The target is the alpha subunit of prefoldin from Amoebozoa: MAAPGGQQGQPIPITSLSLEQLSNLKQQFEEEAQTLAASLQKLKTAGQRFLDSKDSLAALTPETNGREVLAPLTSSLYVKGKLTNVEAVMIDIGTGYYIERTPQQAQEYVDRKLGLVQENAEKLQQALLTKRKNLEAIIGVMQEKMAQQPQ

The starting minibinder is: PIVIIIIFDETSEIIEFFAELALQIEENYWKGGESDGDESEEQVDDEIFAALMAIAFQFWASDLKDLLEEDE

Predicted complex (target, then binder):
């Protein structure tokens, strides 16, 4: 088990680090782990929202054309509307632009976003696990060194 | 009244989250550089910054591809 490189390009065993150096490294790794965990949670939440959109898109069939719905104007005011032209949906891409797609094209769009979410979530999960494993090793060495020293 | 179906895309929130988080790391690095020049600590911060920006860029590039294909 080796610490991150502390000098030009050579790994240094964490057992050779002082308690002060180990404490600084522990704090750095704790902060990095918190960042990775928050990033992973953001991707998981966004992924669930994309899955919800995919489920909604799957409900759009020619049989739903013309169905009545209640459309919110405000949180307290609704108006009756009809679903029309369910073969065309608008995607709000978040910059004030909307793109028109068929439900099939919208499903493919959502699937691409889910792929990006899954790929990056896997990378973040692995990085987080590695950081936590290294953190446990640092803590273990710190405890051993403290047990060898006066209070 | 006619209801238009709109699918809300989470990509913008993802881009903003990762870009803002990367900027916070860069800001902390600047302050940390004033107090300590340990290159290994700076290199680890740079790796996290690069990873976050790469995520933001991937989602941004995905949106750009869809905009260029707008011409239906």
């Amino acid at each position: 088990m080796a610490a991150p490189g502390g000098q030009q390009g050579q790994p240094i065993p964490i057992t050779s680090l002082s308690l002060e150096q180990l404490s600084n490294l522990k704090q750095q790794f704790e902060e990095e782990a918190q960042t990775l965990a928050a990033s992973l949670q953001k991707l998981k939440t966004a992924g669930q929202r994309f899955l919800d959109s995919k489920d909604s898109l799957a409900a759009l069939t020619p049989e739903t054309n013309g169905r009545e719905v209640l459309a919110p104007l405000t949180s307290s005011l609704y108006v009756k509307g009809k679903l029309t032209n369910v073969e065309a949906v608008m995607i709000d891409i978040g910059t004030g632009y909307y793109i028109e797609r068929t439900p099939q094209q919208a499903q493919e769009y959502v699937d691409r976003k889910l792929g990006l979410v899954q790929e990056n979530a896997e990378k973040l999960q692995q990085a987080l696990l590695t950081k936590r494993k290294n953190l446990e090793a640092i803590i273990g060495v710190m405890q051993e060194k403290m047990a060898q020293q006066p209070q | 009244p006619i209801v238009i179906i709109i699918i809300f895309d989470e990509t913008s929130e993802i881009i903003e989250f990762f870009a803002e988080l990367a900027l916070q790391i860069e800001e902390n690095y600047w302050k940390g550089g004033e107090s300590d020049g340990d290159e290994s600590e700076e290199q680890v911060d740079d790796e996290i910054f690069a990873a976050l920006m790469a995520i933001a860029f991937q989602f941004w590039a995905s949106d750009l591809k869809d905009l260029l294909e707008e011409d239906e």

Every structure here, and every gain, loss or tie, is computed rather than measured.

Is my colleague right that the binder variant E39->D + V44->S + A51->L binds more poorly than the starting design? No, it is predicted to bind more strongly. All three replacements sit in the binder's second helix. V44 rested against target E32, whereas serine's hydroxyl hydrogen bonds to target E32 and K131, a plausible fit for a charged patch. L51 reaches target L124, which alanine did not, and position 39 makes no lasting contact either way. The trio is kept, making this variant the incumbent, the design to beat.

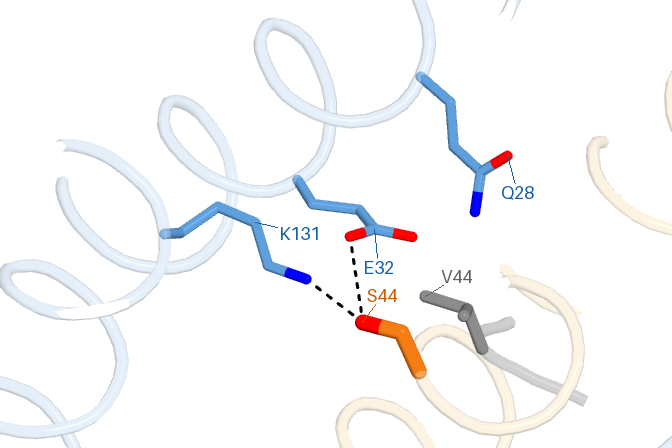
V44->S beside target Q28, E32 and K131, with the old side chain gray, the new one orange and target residues blue. Throughout, dashed lines are the polar contacts of just the one model drawn; the description keeps to bonds found in a majority of the models.

Would I7->L + I48->A + L51->F make a stronger or weaker binder? Weaker, by prediction, so the incumbent stays. In the binder's strand, L7 trades target L57 for I91 and drops a backbone hydrogen bond to target M90. In the second helix, A48 no longer reaches target E32, while F51 adds target K123. The lost pairing and packing may outweigh that addition.

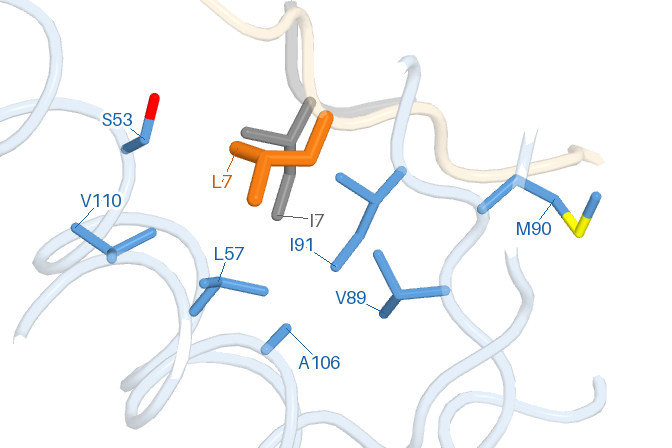
I7->L among target L57, M90 and I91.

Does the binder do better with I7->V + F17->Y + D38->T? No, predicted binding is about the same, and nothing is kept. V7 leans on target D92 but gives up isoleucine's backbone bonds, while binder I6 picks up one to target M90. In the first helix, Y17 covers target S39 and K42 as phenylalanine did. Loop position 38 remains unengaged.

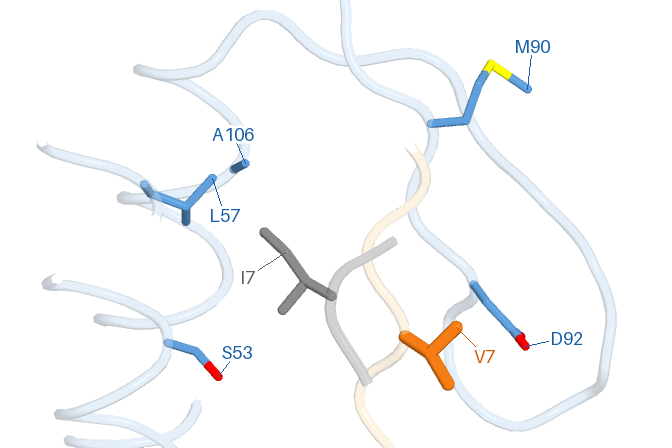
I7->V near target L57, M90 and D92.

Is it true that F8->R + S40->I + E41->A binds more poorly than the incumbent? No, modelled binding improves, and all three replacements carry forward. In the second helix, I40 finds hydrophobic partners in target I12 and L25, where serine had none. A41 sheds glutamate's packing against target L25 and Q28 but retains the backbone bond to Q28. On the strand, the lightly engaged F8 becomes an arginine close to the similarly charged target R49, so the helix seems the likelier source of the gain.

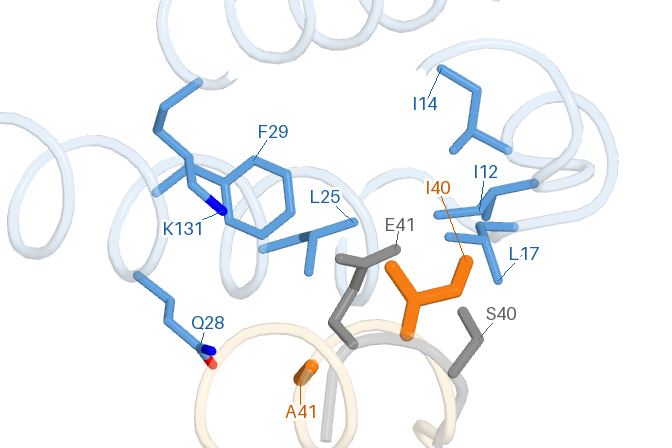
S40->I + E41->A with target I12, L25 and Q28.

If I6->F + F18->L + D45->E were made, would you expect stronger or weaker binding? Neither: the prediction is comparable, and the incumbent holds. Strand residue F6 adds target M90 to its contact with Y98, but the smaller L18 in the first helix loses target L43 and L124. E45 gains a backbone hydrogen bond with target E32 while leaving a negative charge beside it. These effects may cancel.

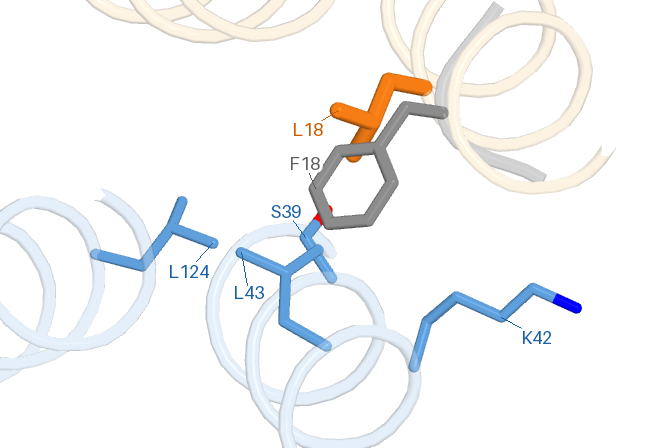
F18->L beside target S39, L43 and L124.

Does F18->M + I40->M + S62->G improve binding? No, it is predicted to be worse and is dropped. M18 keeps target S39 and L43 but loses L124, although M40 adds target I14. G62 removes a hydrogen bond to target K113, and glycine's flexibility could also loosen the second helix.

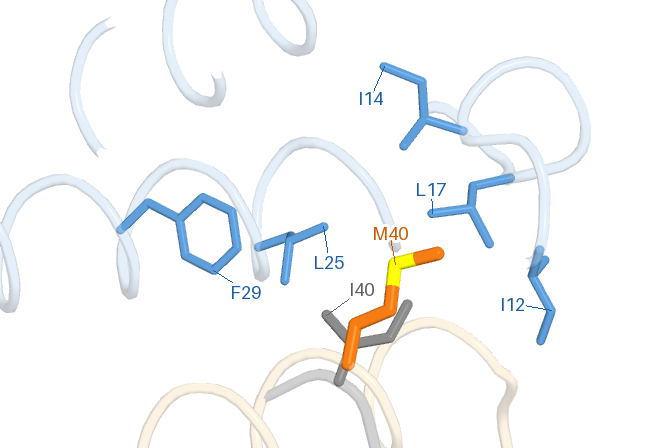
I40->M among target I12, I14 and L25.

My colleague expects P1->R + D9->F + F59->T to weaken binding; do you agree? The prediction does, and the incumbent stays. At the binder's tip, R1 swaps contact with target G81 for a hydrogen bond to the backbone of target K80. Loop residue F9 nestles among target F50, Y109 and their neighbors, giving up aspartate's bond to target G94. In the second helix, F59 lay against target L43, L116 and V117, whereas threonine only grazes L116. Vacating that hydrophobic patch is a likely cost.

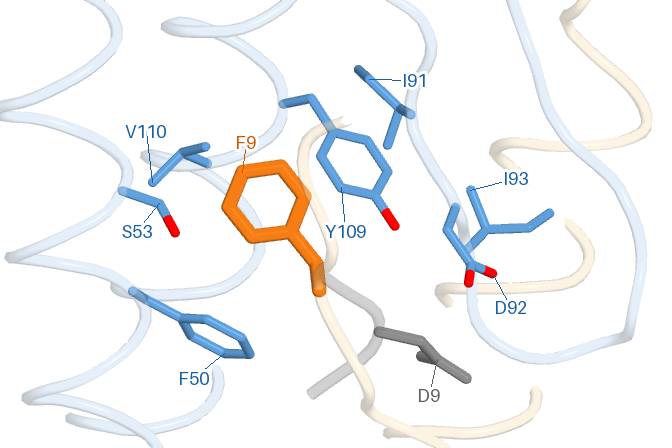
D9->F with target F50, I91 and Y109.

Would you call D9->E + L51->F + F59->I a stronger or weaker binder? Much weaker, as modelled, so it is discarded. E9 hydrogen bonds to target D92 and Y109, and F51 spreads from target L124 onto L36, K123 and A127. But I59 holds none of phenylalanine's contacts, suggesting that this spot needs the ring's reach as well as its hydrophobicity. F51 may share the blame, having appeared in an earlier losing variant.

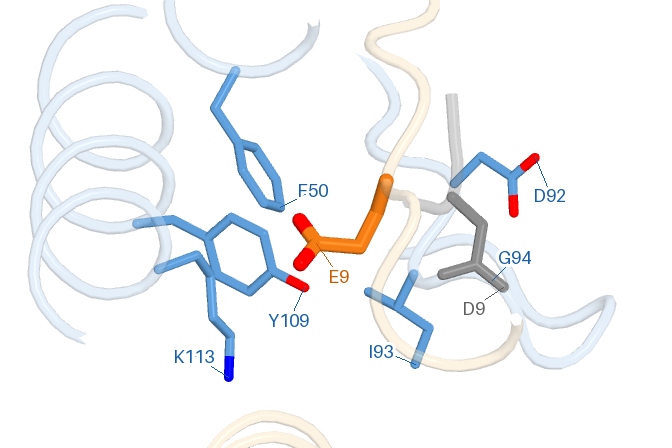
D9->E near target F50, D92, I93 and Y109.

Is binding better with V3->T + S12->D + E13->S? No, it is computed to be about the same, leaving the incumbent in place. In the opening loop, the more polar T3 moves from target G81 and L83 to T84. In the first helix, position 12 still only skims the target, and S13 replaces salt bridges to target K42 and R49 with a hydrogen bond to K42. Those bridges appear dispensable here.

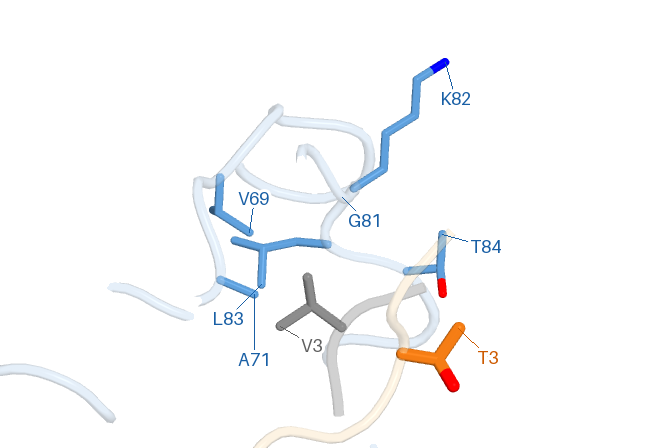
V3->T beside target G81, L83 and T84.

Does F17->Y + D66->S + E72->D bind more poorly, as my colleague suspects? No, predicted binding is comparable, and the variant is set aside. Late in the second helix, S66 exchanges salt bridges to target R112 and K113 for hydrogen bonds to target R112 and R101, perhaps a fair trade. Y17 keeps target S39 and K42 but loses A38, and the shortened tail residue 72 stops brushing target R101.

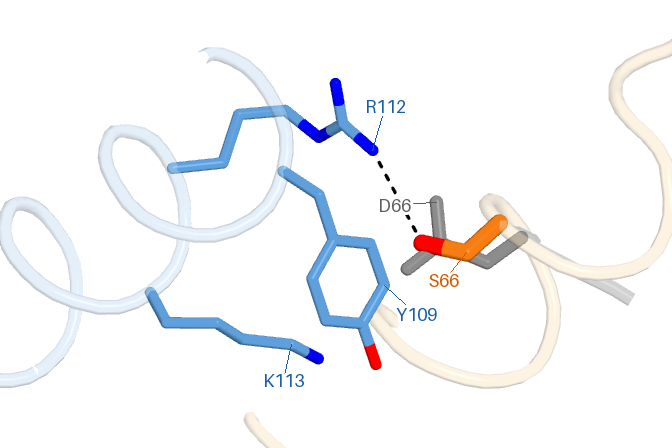
D66->S with target Y109, R112 and K113.

Would A41->N + S44->Y + E70->F strengthen or weaken binding? Weaken it, the prediction says, so the incumbent stands. N41 adds a hydrogen bond to target Q28, and tail position 70 remains marginal. The bulky Y44 reaches target I12 and L25 but abandons serine's bonds to target E32 and K131. A small polar side chain may suit that spot better.

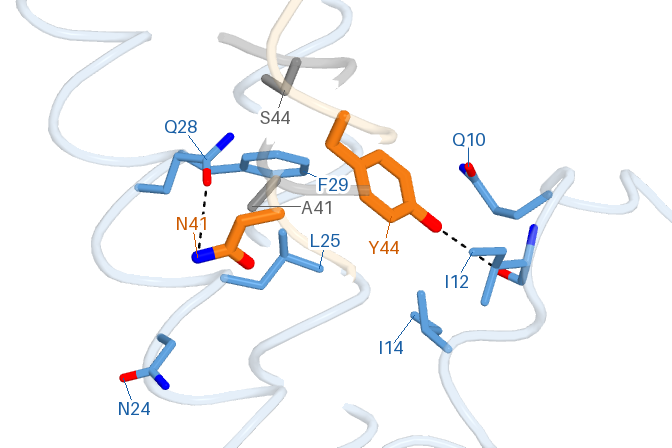
S44->Y + A41->N among target I12, L25, Q28 and F29.

Does the binder hold the target better with I14->E + L21->A + E70->Q? No, modelled binding is worse, and none of these is kept. In the first helix, I14 sat against target L43 and A46, a nonpolar surface that glutamate leaves for target K42. A21 retains little of leucine's contact with target T35. Q70 settles against target I99, apparently too little compensation.

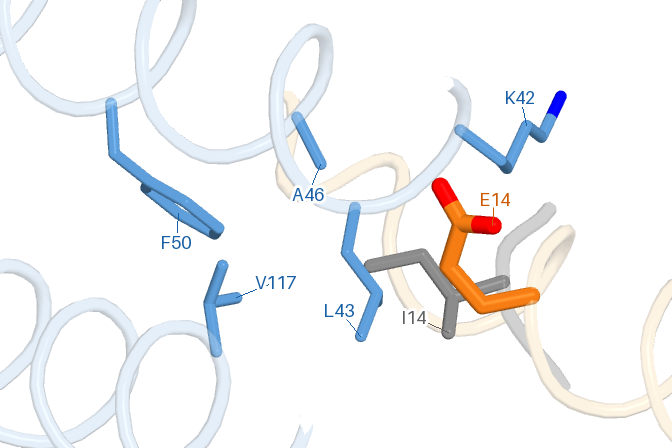
I14->E near target K42, L43 and A46.

Is my colleague right that P1->Y + I7->H + I14->M binds more poorly than the incumbent? Yes, far more poorly by prediction, so it is rejected. H7 meets target F50 but loses both the packing against target L57 and I91 and the backbone bonds to target M90 and D92. Neighboring contacts shift too, suggesting that the polar ring unsettles the strand. Meanwhile Y1 leaves target G81, and M14 trades target L43 for K42.

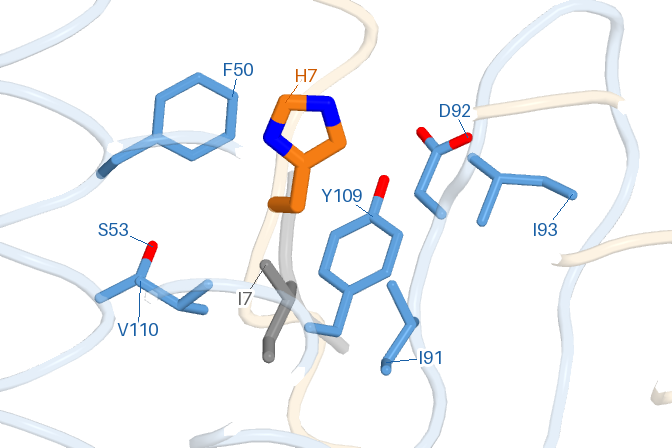
I7->H beside target F50, I91 and D92.

With D9->N + E10->K + F18->L, is the binder stronger or weaker? Neither, as computed, and the incumbent remains. N9 removes a negative charge near target D92 and moves onto target F50. In the first helix, K10 forfeits glutamate's salt bridge to target R49, and L18 again loses target L43 and L124. The contacts do not readily explain why so much loss is tolerated.

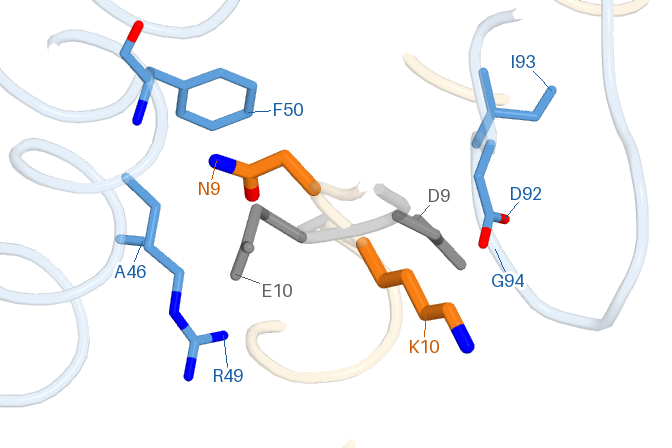
D9->N + E10->K with target R49, F50 and D92.

Does R8->K + L52->F + Q58->E bind better? No, the prediction is about level, so nothing changes. K8 eases the charge conflict with target R49. In the second helix, F52 presses against target T35, L36 and L124, where leucine made only glancing contact. E58 keeps glutamine's hydrogen bond to target N120 but puts a negative charge near target E119, possibly offsetting any benefit.

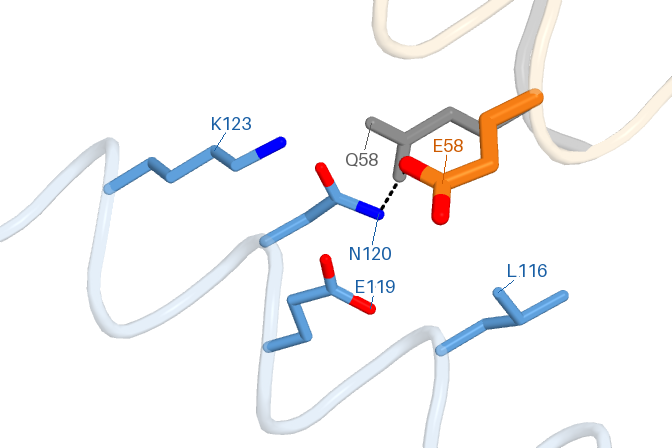
Q58->E near target E119 and N120.

Is it true, as my colleague thinks, that I7->V + F17->Y + D45->V binds more poorly? No, it is predicted to bind more strongly and becomes the incumbent. This time V7 preserves the backbone bonds to target M90 and D92, and adds target V89 to L57 and I91. Y17 still covers target S39 and K42. V45 scarcely meets the target but removes a negative charge beside target E32. That relief is a tempting explanation, since the other two replacements appeared together in a tie, though on a different incumbent.

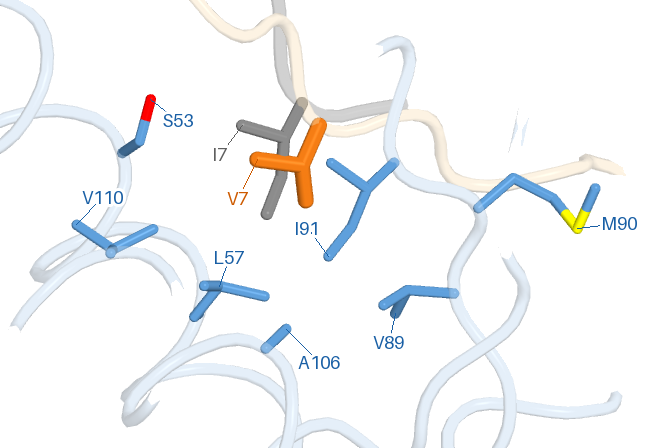
I7->V among target L57, V89, M90 and I91.

That variant is the best overall, predicted to bind far better than the start. It carries I7->V + F8->R + F17->Y + E39->D + S40->I + E41->A + V44->S + D45->V + A51->L, and its interface is modelled with confidence.

Its sequence is: PIVIIIVRDETSEIIEYFAELALQIEENYWKGGESDGDDIAEQSVDEIFALLMAIAFQFWASDLKDLLEEDE

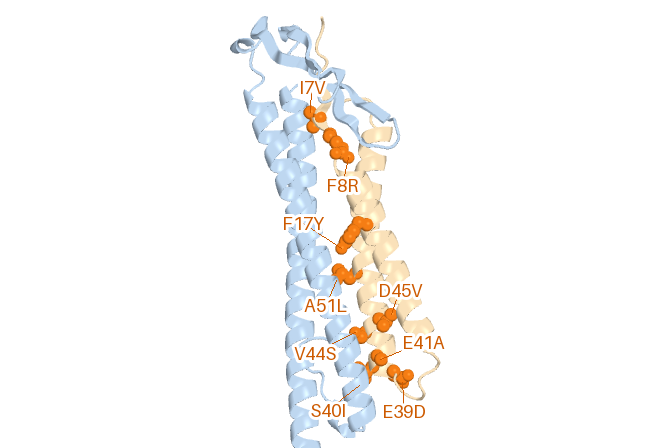
The final complex, with the target pale blue, the binder pale orange and side chains that differ from the start as orange spheres.

The predictions favor a binder strand that pairs with the backbone of target M90 and D92, with a beta-branched hydrophobic residue, valine or isoleucine, at binder position 7. On the binder's helices they favor nonpolar side chains with enough reach: F59 against target L43, L116 and V117, I14 against target L43 and A46, I40 against target L25, and L51 against target L124. Around target E32, they favor a small hydrogen bonding residue at binder position 44, an uncharged one at 45 and isoleucine at 48.

Replacements always came in groups, so each preference is an inference. The ones to avoid appear to be leucine or histidine at binder position 7, smaller side chains at 59, a charge at 14, bulky rings at 44 or 51, and glycine at 62. The salt bridges from binder E10, E13 and D66 look more negotiable, as each was lost in a variant with little change in predicted binding.